Substitutions in a nanobody against an archaeal RelE/ParE family toxin

The target is an archaeal type II toxin-antitoxin system toxin of the RelE/ParE family, possibly a single domain of it. All structures and outcomes here come from computational prediction, and real binding may differ.

Target sequence: MPYEIIIPEKIQRIIDKKCDNHLKKRLYTKLLKLENAPQSYAKPLRVPLAGIWEIYFEKRWRVLFEINENEKMIIIVGFKHKDEMA

Starting nanobody sequence: QVQLQESGGGLVQAGGSLRLSCAASGRTSSIYRMGWFRQAPGKEREFVATIILSVGFTYYTDSVKGRFTISRDNAKNTVYLQMNSLKPDDTAVYYCAALDDSQHLTRNPKRYDYWGQGTQVTVSS

Here is the predicted structure of the unmutated complex.
Amino acid sequence: MPYEIIIPEKIQRIIDKKCDNHLKKRLYTKLLKLENAPQSYAKPLRVPLAGIWEIYFEKRWRVLFEINENEKMIIIVGFKHKDEMA
Amino acid sequence: QVQLQESGGGLVQAGGSLRLSCAASGRTSSIYRMGWFRQAPGKEREFVATIILSVGFTYYTDSVKGRFTISRDNAKNTVYLQMNSLKPDDTAVYYCAALDDSQHLTRNPKRYDYWGQGTQVTVSS
Repeated sequence: MPYEIIIPEKIQRIIDKKCDNHLKKRLYTKLLKLENAPQSYAKPLRVPLAGIWEIYFEKRWRVLFEINENEKMIIIVGFKHKDEMA
Repeated sequence: QVQLQESGGGLVQAGGSLRLSCAASGRTSSIYRMGWFRQAPGKEREFVATIILSVGFTYYTDSVKGRFTISRDNAKNTVYLQMNSLKPDDTAVYYCAALDDSQHLTRNPKRYDYWGQGTQVTVSS
């Protein structure tokens, strides 16, 4: 059963602000790759962000998410420029 | 309150084509996403295709990729499913569905708020 991907409204507003429609389509395509094997495409972050996973998007962007195994959900918790990670 | 009306189903030979339509009426300005699901006899309702209306993002189940195309006409509040290269396994009742929640990038039918009555598609060998 594939994972459901949840983009909370706060995160969707950030995406809407930072991405035009062309970039959003590429972002959603990238996010849907997580449905079947999220850990194959993402890396876990370390303390203090333990429990958070990340994927790269368009080189300069990072997408951060949590995995809820019990509910089979991927919850997007961040969309950040690589410079914001520092 | 949103109403959905499907049309375009019917009987077609394998290898043929059909075009389904789904017209939305009522409070349509709140609709974020529309899509198609199908249910064959004795099977669970399954996801076919979806479109985010504002941006035109589309996504398909693997078994229909390359053969089916979902599209929209926002001026008419209508989505279409162009079904080409039809196979007997595509035989099902096809349901239009709509979702006004932007939080779910989802194929789960339980997340969709509005449903049409369904239209039968039968593909003979």

Residues are numbered sequentially along each chain, without an antibody numbering scheme. The nanobody's CDR3 lies along a target strand, where Q103 and L105 form backbone hydrogen bonds with the target's I7 and I5. From CDR2, I52, V55, F57 and Y59 rest against a helical face running from the target's N21 to E35. Binder arginines R107 and R111 form salt bridges with the target's E35 and E4, respectively. This design is the first lead, and each trial is made from and compared with the current lead.

Trial 1 is L105V in CDR3. Besides pairing with the target strand, the leucine nestles among the target's I5, I7, Y28, L31 and L32. The variant is a poorer predicted binder. It has no reliable pose, so its contacts cannot be read. Valine is shorter and branches closer to the backbone, which probably leaves this hydrophobic pocket underfilled.

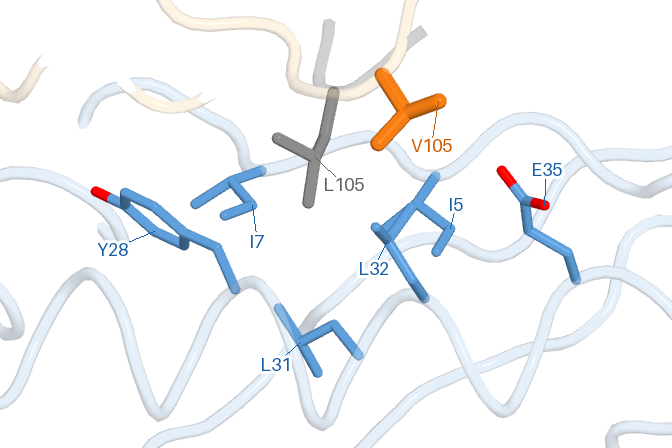
L105V beside target I5, I7, Y28, L31, L32 and E35, with the old side chain gray, the new one orange and target residues blue. Throughout, dashed lines are the polar contacts of just the one model drawn; the text follows the consensus of the predictions, so the two can differ.

Trial 2 combines L105R with N108Y. L105 occupies the same pocket, while N108, also in CDR3, touches and hydrogen-bonds to the target's E4. The pair is predicted to impair binding severely, and no dependable pose emerges. Burying a charge among nonpolar side chains is a likely cost, though the two substitutions are not separated.

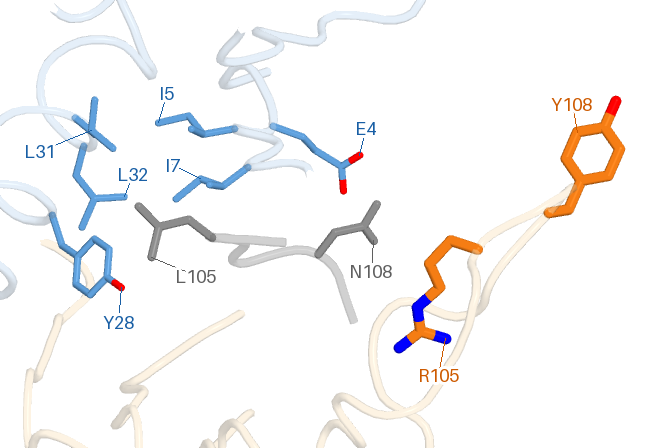
L105R and N108Y laid onto the earlier design's pose, with target E4, I5, I7, Y28, L31 and L32.

Trial 3 makes D101N, at a CDR3 aspartate with no persistent target contact. This is predicted to be helpful, and N101 joins the current lead. The asparagine makes no lasting contact either. A negative charge is removed, but the contacts do not explain the gain.

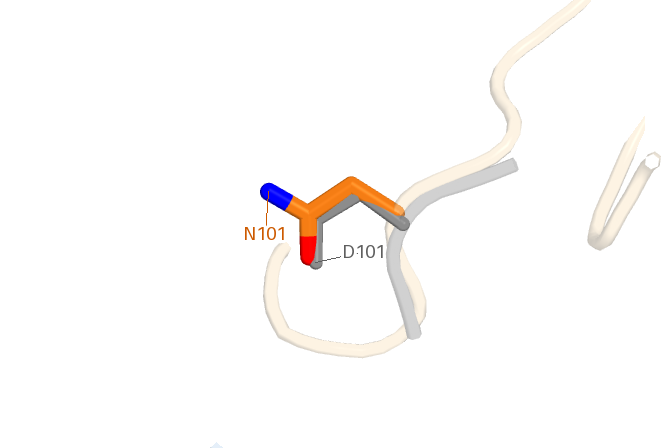
D101N, with no target residue close enough to be drawn.

Trial 4 tests H104R in CDR3, where the histidine leans on the target's I6. The substitution is predicted to be harmful. R104 stays against I6 and adds a salt bridge to the target's E4, while the binder's N108 loses its close packing with that glutamate. Since R111 already pairs with E4, a second arginine may crowd the site more than it helps.

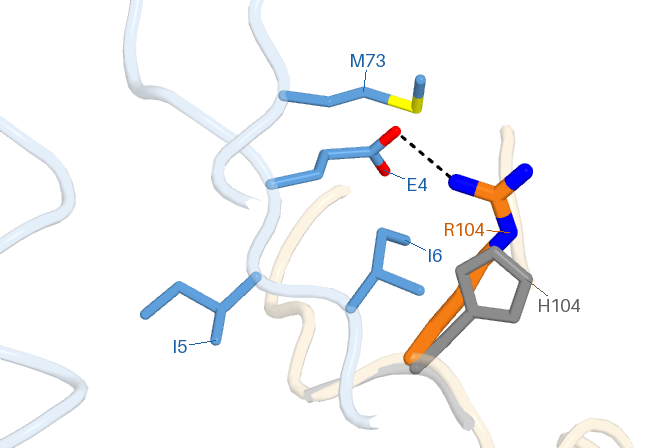
H104R with target E4, I5, I6 and M73.

Trial 5 is R107S, replacing the CDR3 arginine that forms a salt bridge with the target's E35. The result is a much poorer predicted binder, whose placement on the target is uncertain. Serine has neither the charge nor the reach of arginine, so the loss of this ion pair is the likely cause.

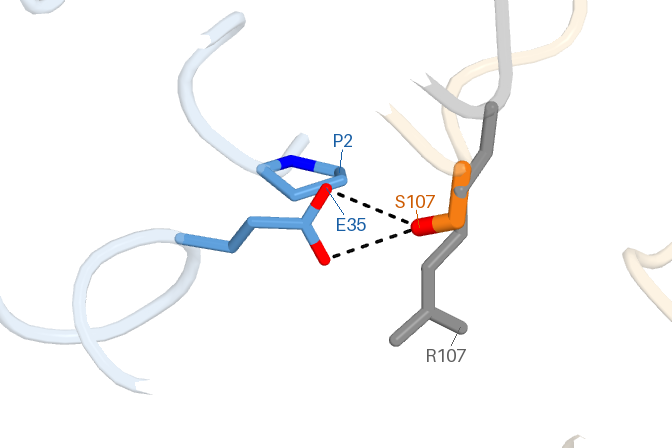
R107S with target P2 and E35.

Trial 6 pairs S54E in CDR2 with Q103L in CDR3. S54 only grazes the target's N21. Q103 bonds to the backbone of the target's I7 and rests against I7 and P8. Together the substitutions are predicted to improve binding, and both enter the current lead.

E54 still only brushes N21, while L103 retains the glutamine's contacts and reaches the target's E9. The binder's V55 gains contact with K24 but loses a backbone hydrogen bond to K25, and R107 settles closer against E35. Leucine may suit the nonpolar I7 and P8 better, although neither substitution can be credited alone.

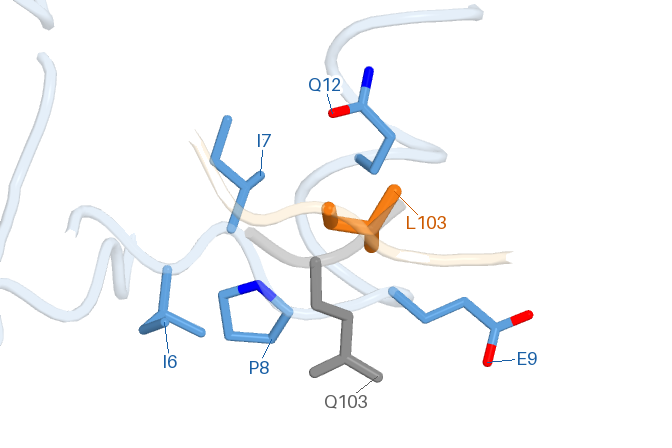
Q103L with target I6, I7, P8, E9 and Q12.

Trial 7 brings F57Y and R111K. F57 in CDR2 lies across the target's K25, Y28, T29 and L32, and R111 in CDR3 sits against E4 in a salt bridge. Though chemically conservative, the combination is predicted to be very harmful, and it yields no trustworthy pose. The added hydroxyl may fit badly against the helix, or lysine may engage E4 less well. The trial cannot distinguish these possibilities.

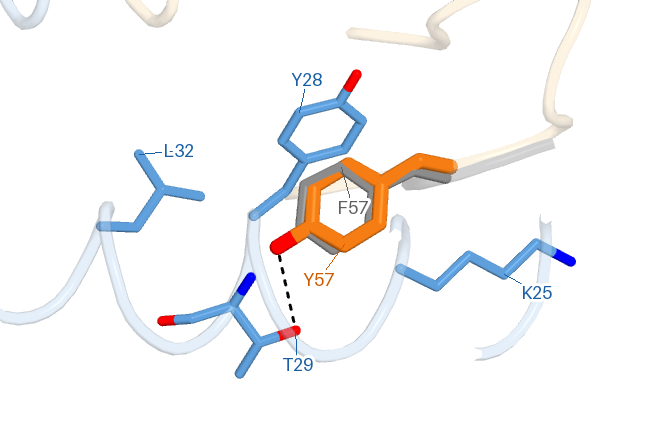
F57Y with target K25, Y28, T29 and L32.

Trial 8 returns to H104R, now in a lead carrying E54 and L103, with the histidine still against the target's I6. This time the substitution is predicted to be harmless but brings no benefit, so it is left out. R104 again touches I6 and bridges to E4, and the binder's N108 gives up its hydrogen bond to E4. One interaction with the glutamate seems to be traded for another.

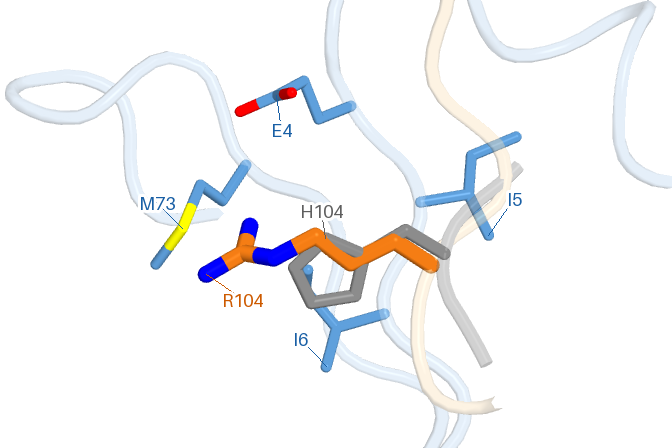
H104R with target E4, I5, I6 and M73.

Trial 9 is R33S, at a CDR1 position with no consistent target contact. The variant is a better predicted binder and becomes the current lead. S33 makes no steady contact either, but other binder residues shift. V55 regains its backbone hydrogen bond to the target's K25, and both V55 and L103 now meet Y28. L103 leaves P8 and E9, and R107 packs less closely against E35. Removing a long, charged side chain may let the loops settle around Y28, an indirect effect.

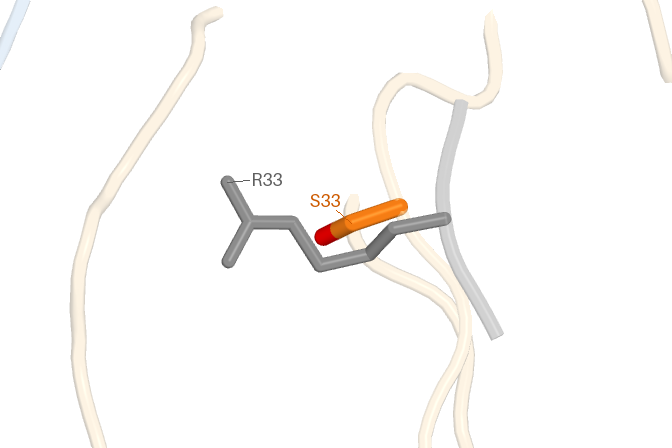
R33S, with no target residue near enough to be shown.

Trial 10 combines N101D and Y112F in CDR3. N101 now just skims the target's E9, and Y112 has no regular contact. The pair is predicted to leave binding about the same and is not kept. Neither new residue holds a target contact, which fits the lack of effect.

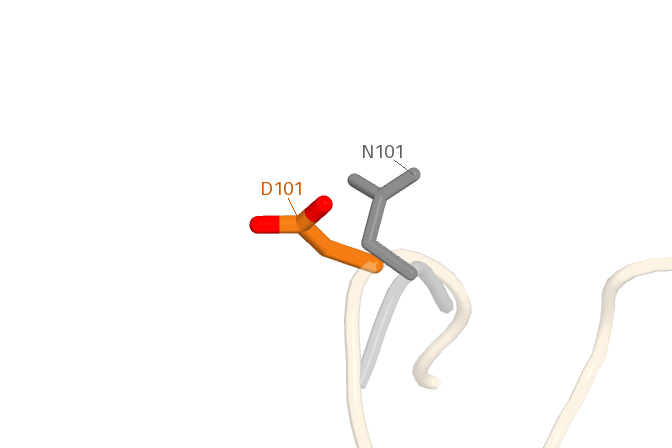
N101D, with no target residue within drawing distance.

Trial 11 introduces L105Y and N108Y. L105 pairs with the backbone of the target's I5 and sits among I5, Y28, L31 and L32, while N108 touches and hydrogen-bonds to E4. This variant is a far poorer predicted binder.

Y105 keeps the backbone bond, but its side chain meets only L32. Y108 lies against E4 and bonds to the backbone of the target's P2. The binder's Y59 gains a hydrogen bond to E35, while L103 loses its packing with I7 and Y28. The new polar contacts apparently cannot make up for the disrupted hydrophobic core.

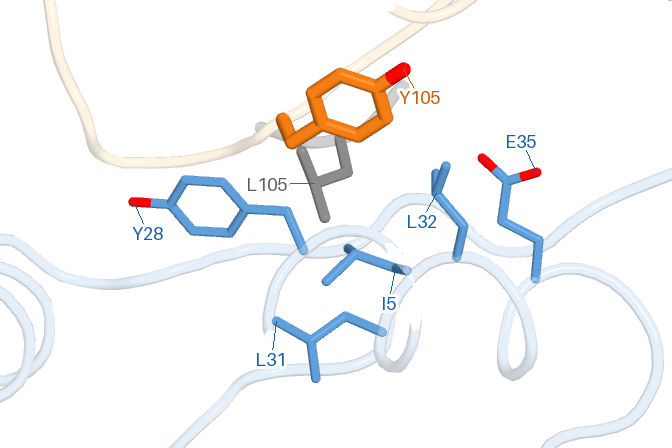
L105Y with target I5, Y28, L31, L32 and E35.

Trial 12 is I52V in CDR2, where the isoleucine rests on the target's Y28. Predicted binding is essentially unchanged, and the lead keeps I52. The shorter valine scarcely reaches Y28, suggesting that this contact contributes little.

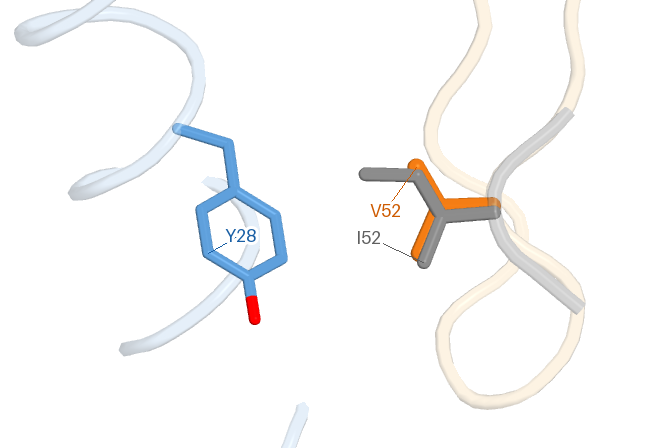
I52V with target Y28.

Trial 13 tests L105Y alone, again replacing the leucine held among the target's I5, Y28, L31 and L32. It is predicted to impair binding greatly, so N108Y is not needed for a large loss.

Y105 retains the leucine's contacts and adds a hydrogen bond to the backbone of Y28. The binder's L103 picks up I6, and H104 picks up I7 and a hydrogen bond to Q12. However, L103 loses both its backbone bond and its packing with I7, and F57 loses K25. The bulky ring probably fits only by pushing CDR3 out of its strand pairing.

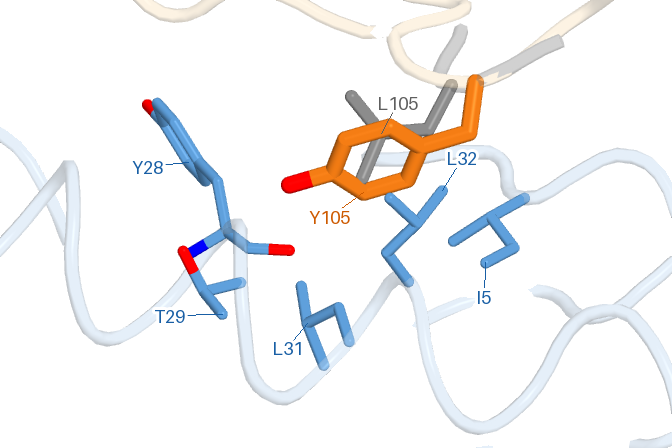
L105Y with target I5, Y28, T29, L31 and L32.

Trial 14 makes N101D by itself, at the asparagine that grazes the target's E9. The reversal is predicted to be harmless, with no gain, and N101 stays. D101 has no stable contact. The benefit seen in trial 3 thus appears to depend on the surrounding sequence, and a simple charge explanation falls short.

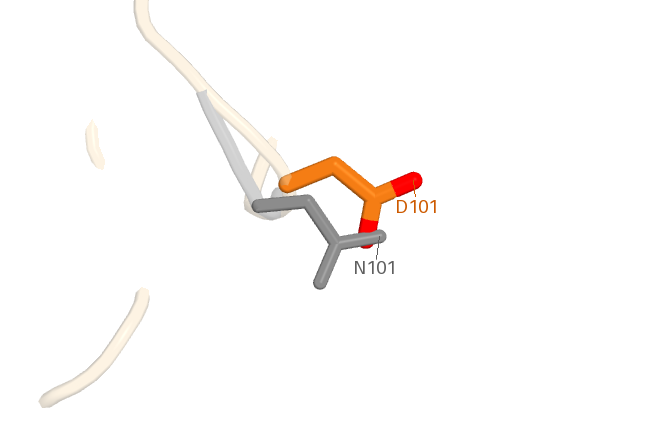
N101D, with no target residue close enough to appear.

Trial 15 combines H104R with R111S. H104 touches the target's I6, and R111 lies against E4 in a salt bridge. The combination is predicted to improve binding, and both substitutions pass into the current lead.

R104 keeps the I6 contact and takes over the salt bridge, while S111 hydrogen-bonds to E4. With R111 present, H104R was predicted to be harmful or neutral, so E4 may be best served by one arginine and a small polar neighbor. R111S is not tested alone, which leaves the credit uncertain.

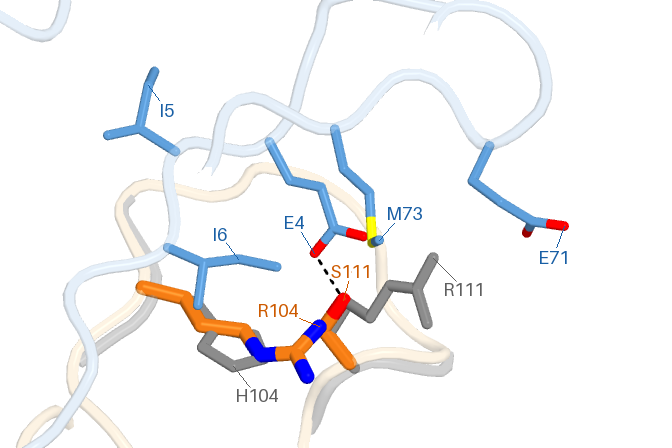
H104R and R111S with target E4, I5, I6, E71 and M73.

Trial 16 repeats I52V in this lead, where I52 still lies against the target's Y28. The substitution is predicted to be neutral and is not adopted. V52 makes only glancing contact with Y28, and the binder's R107 gains packing with E35. Position 52 again seems to tolerate a slightly smaller side chain.

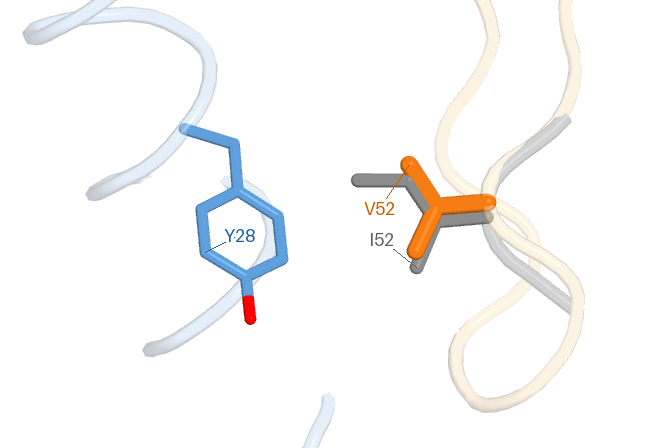
I52V beside target Y28.

The best design overall comes from trial 15 and carries R33S, S54E, D101N, Q103L, H104R and R111S. It is a far better predicted binder than the start, with a confidently modelled interface.

Final nanobody sequence: QVQLQESGGGLVQAGGSLRLSCAASGRTSSIYSMGWFRQAPGKEREFVATIILEVGFTYYTDSVKGRFTISRDNAKNTVYLQMNSLKPDDTAVYYCAALDNSLRLTRNPKSYDYWGQGTQVTVSS

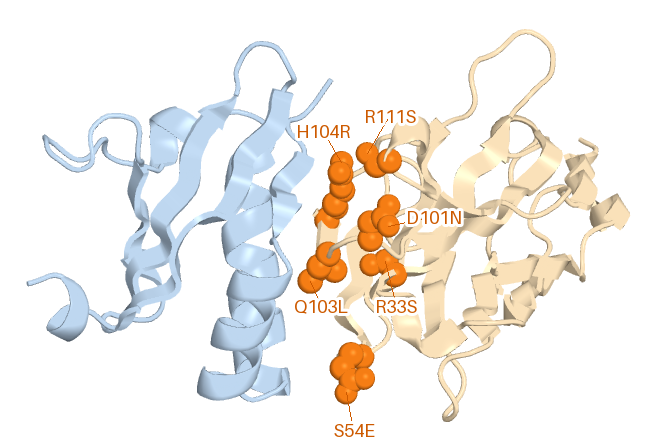
The whole final complex, with the target pale blue, the binder pale orange and side chains that differ from the start as orange spheres.

The predictions favor a binder whose CDR3 pairs with the target's I5 and I7 backbone through positions 105 and 103. At 105 they favor leucine, filling the pocket formed by the target's I5, Y28, L31 and L32. The binder's L103, V55, F57 and Y59 extend this largely hydrophobic surface across Y28 and L32, while position 52 accepts isoleucine or valine.

Around that core, the predictions favor an arginine for each of two target glutamates: R107 for E35 and R104 for E4, with the binder's small polar T106 and S111 also hydrogen-bonding to E4. Serine is preferred to arginine at binder position 33, apparently indirectly. They argue against smaller, bulkier or charged residues at 105 and against removing R107, and they show no benefit from a second arginine at E4. F57Y with R111K is also disfavored, though only as a pair.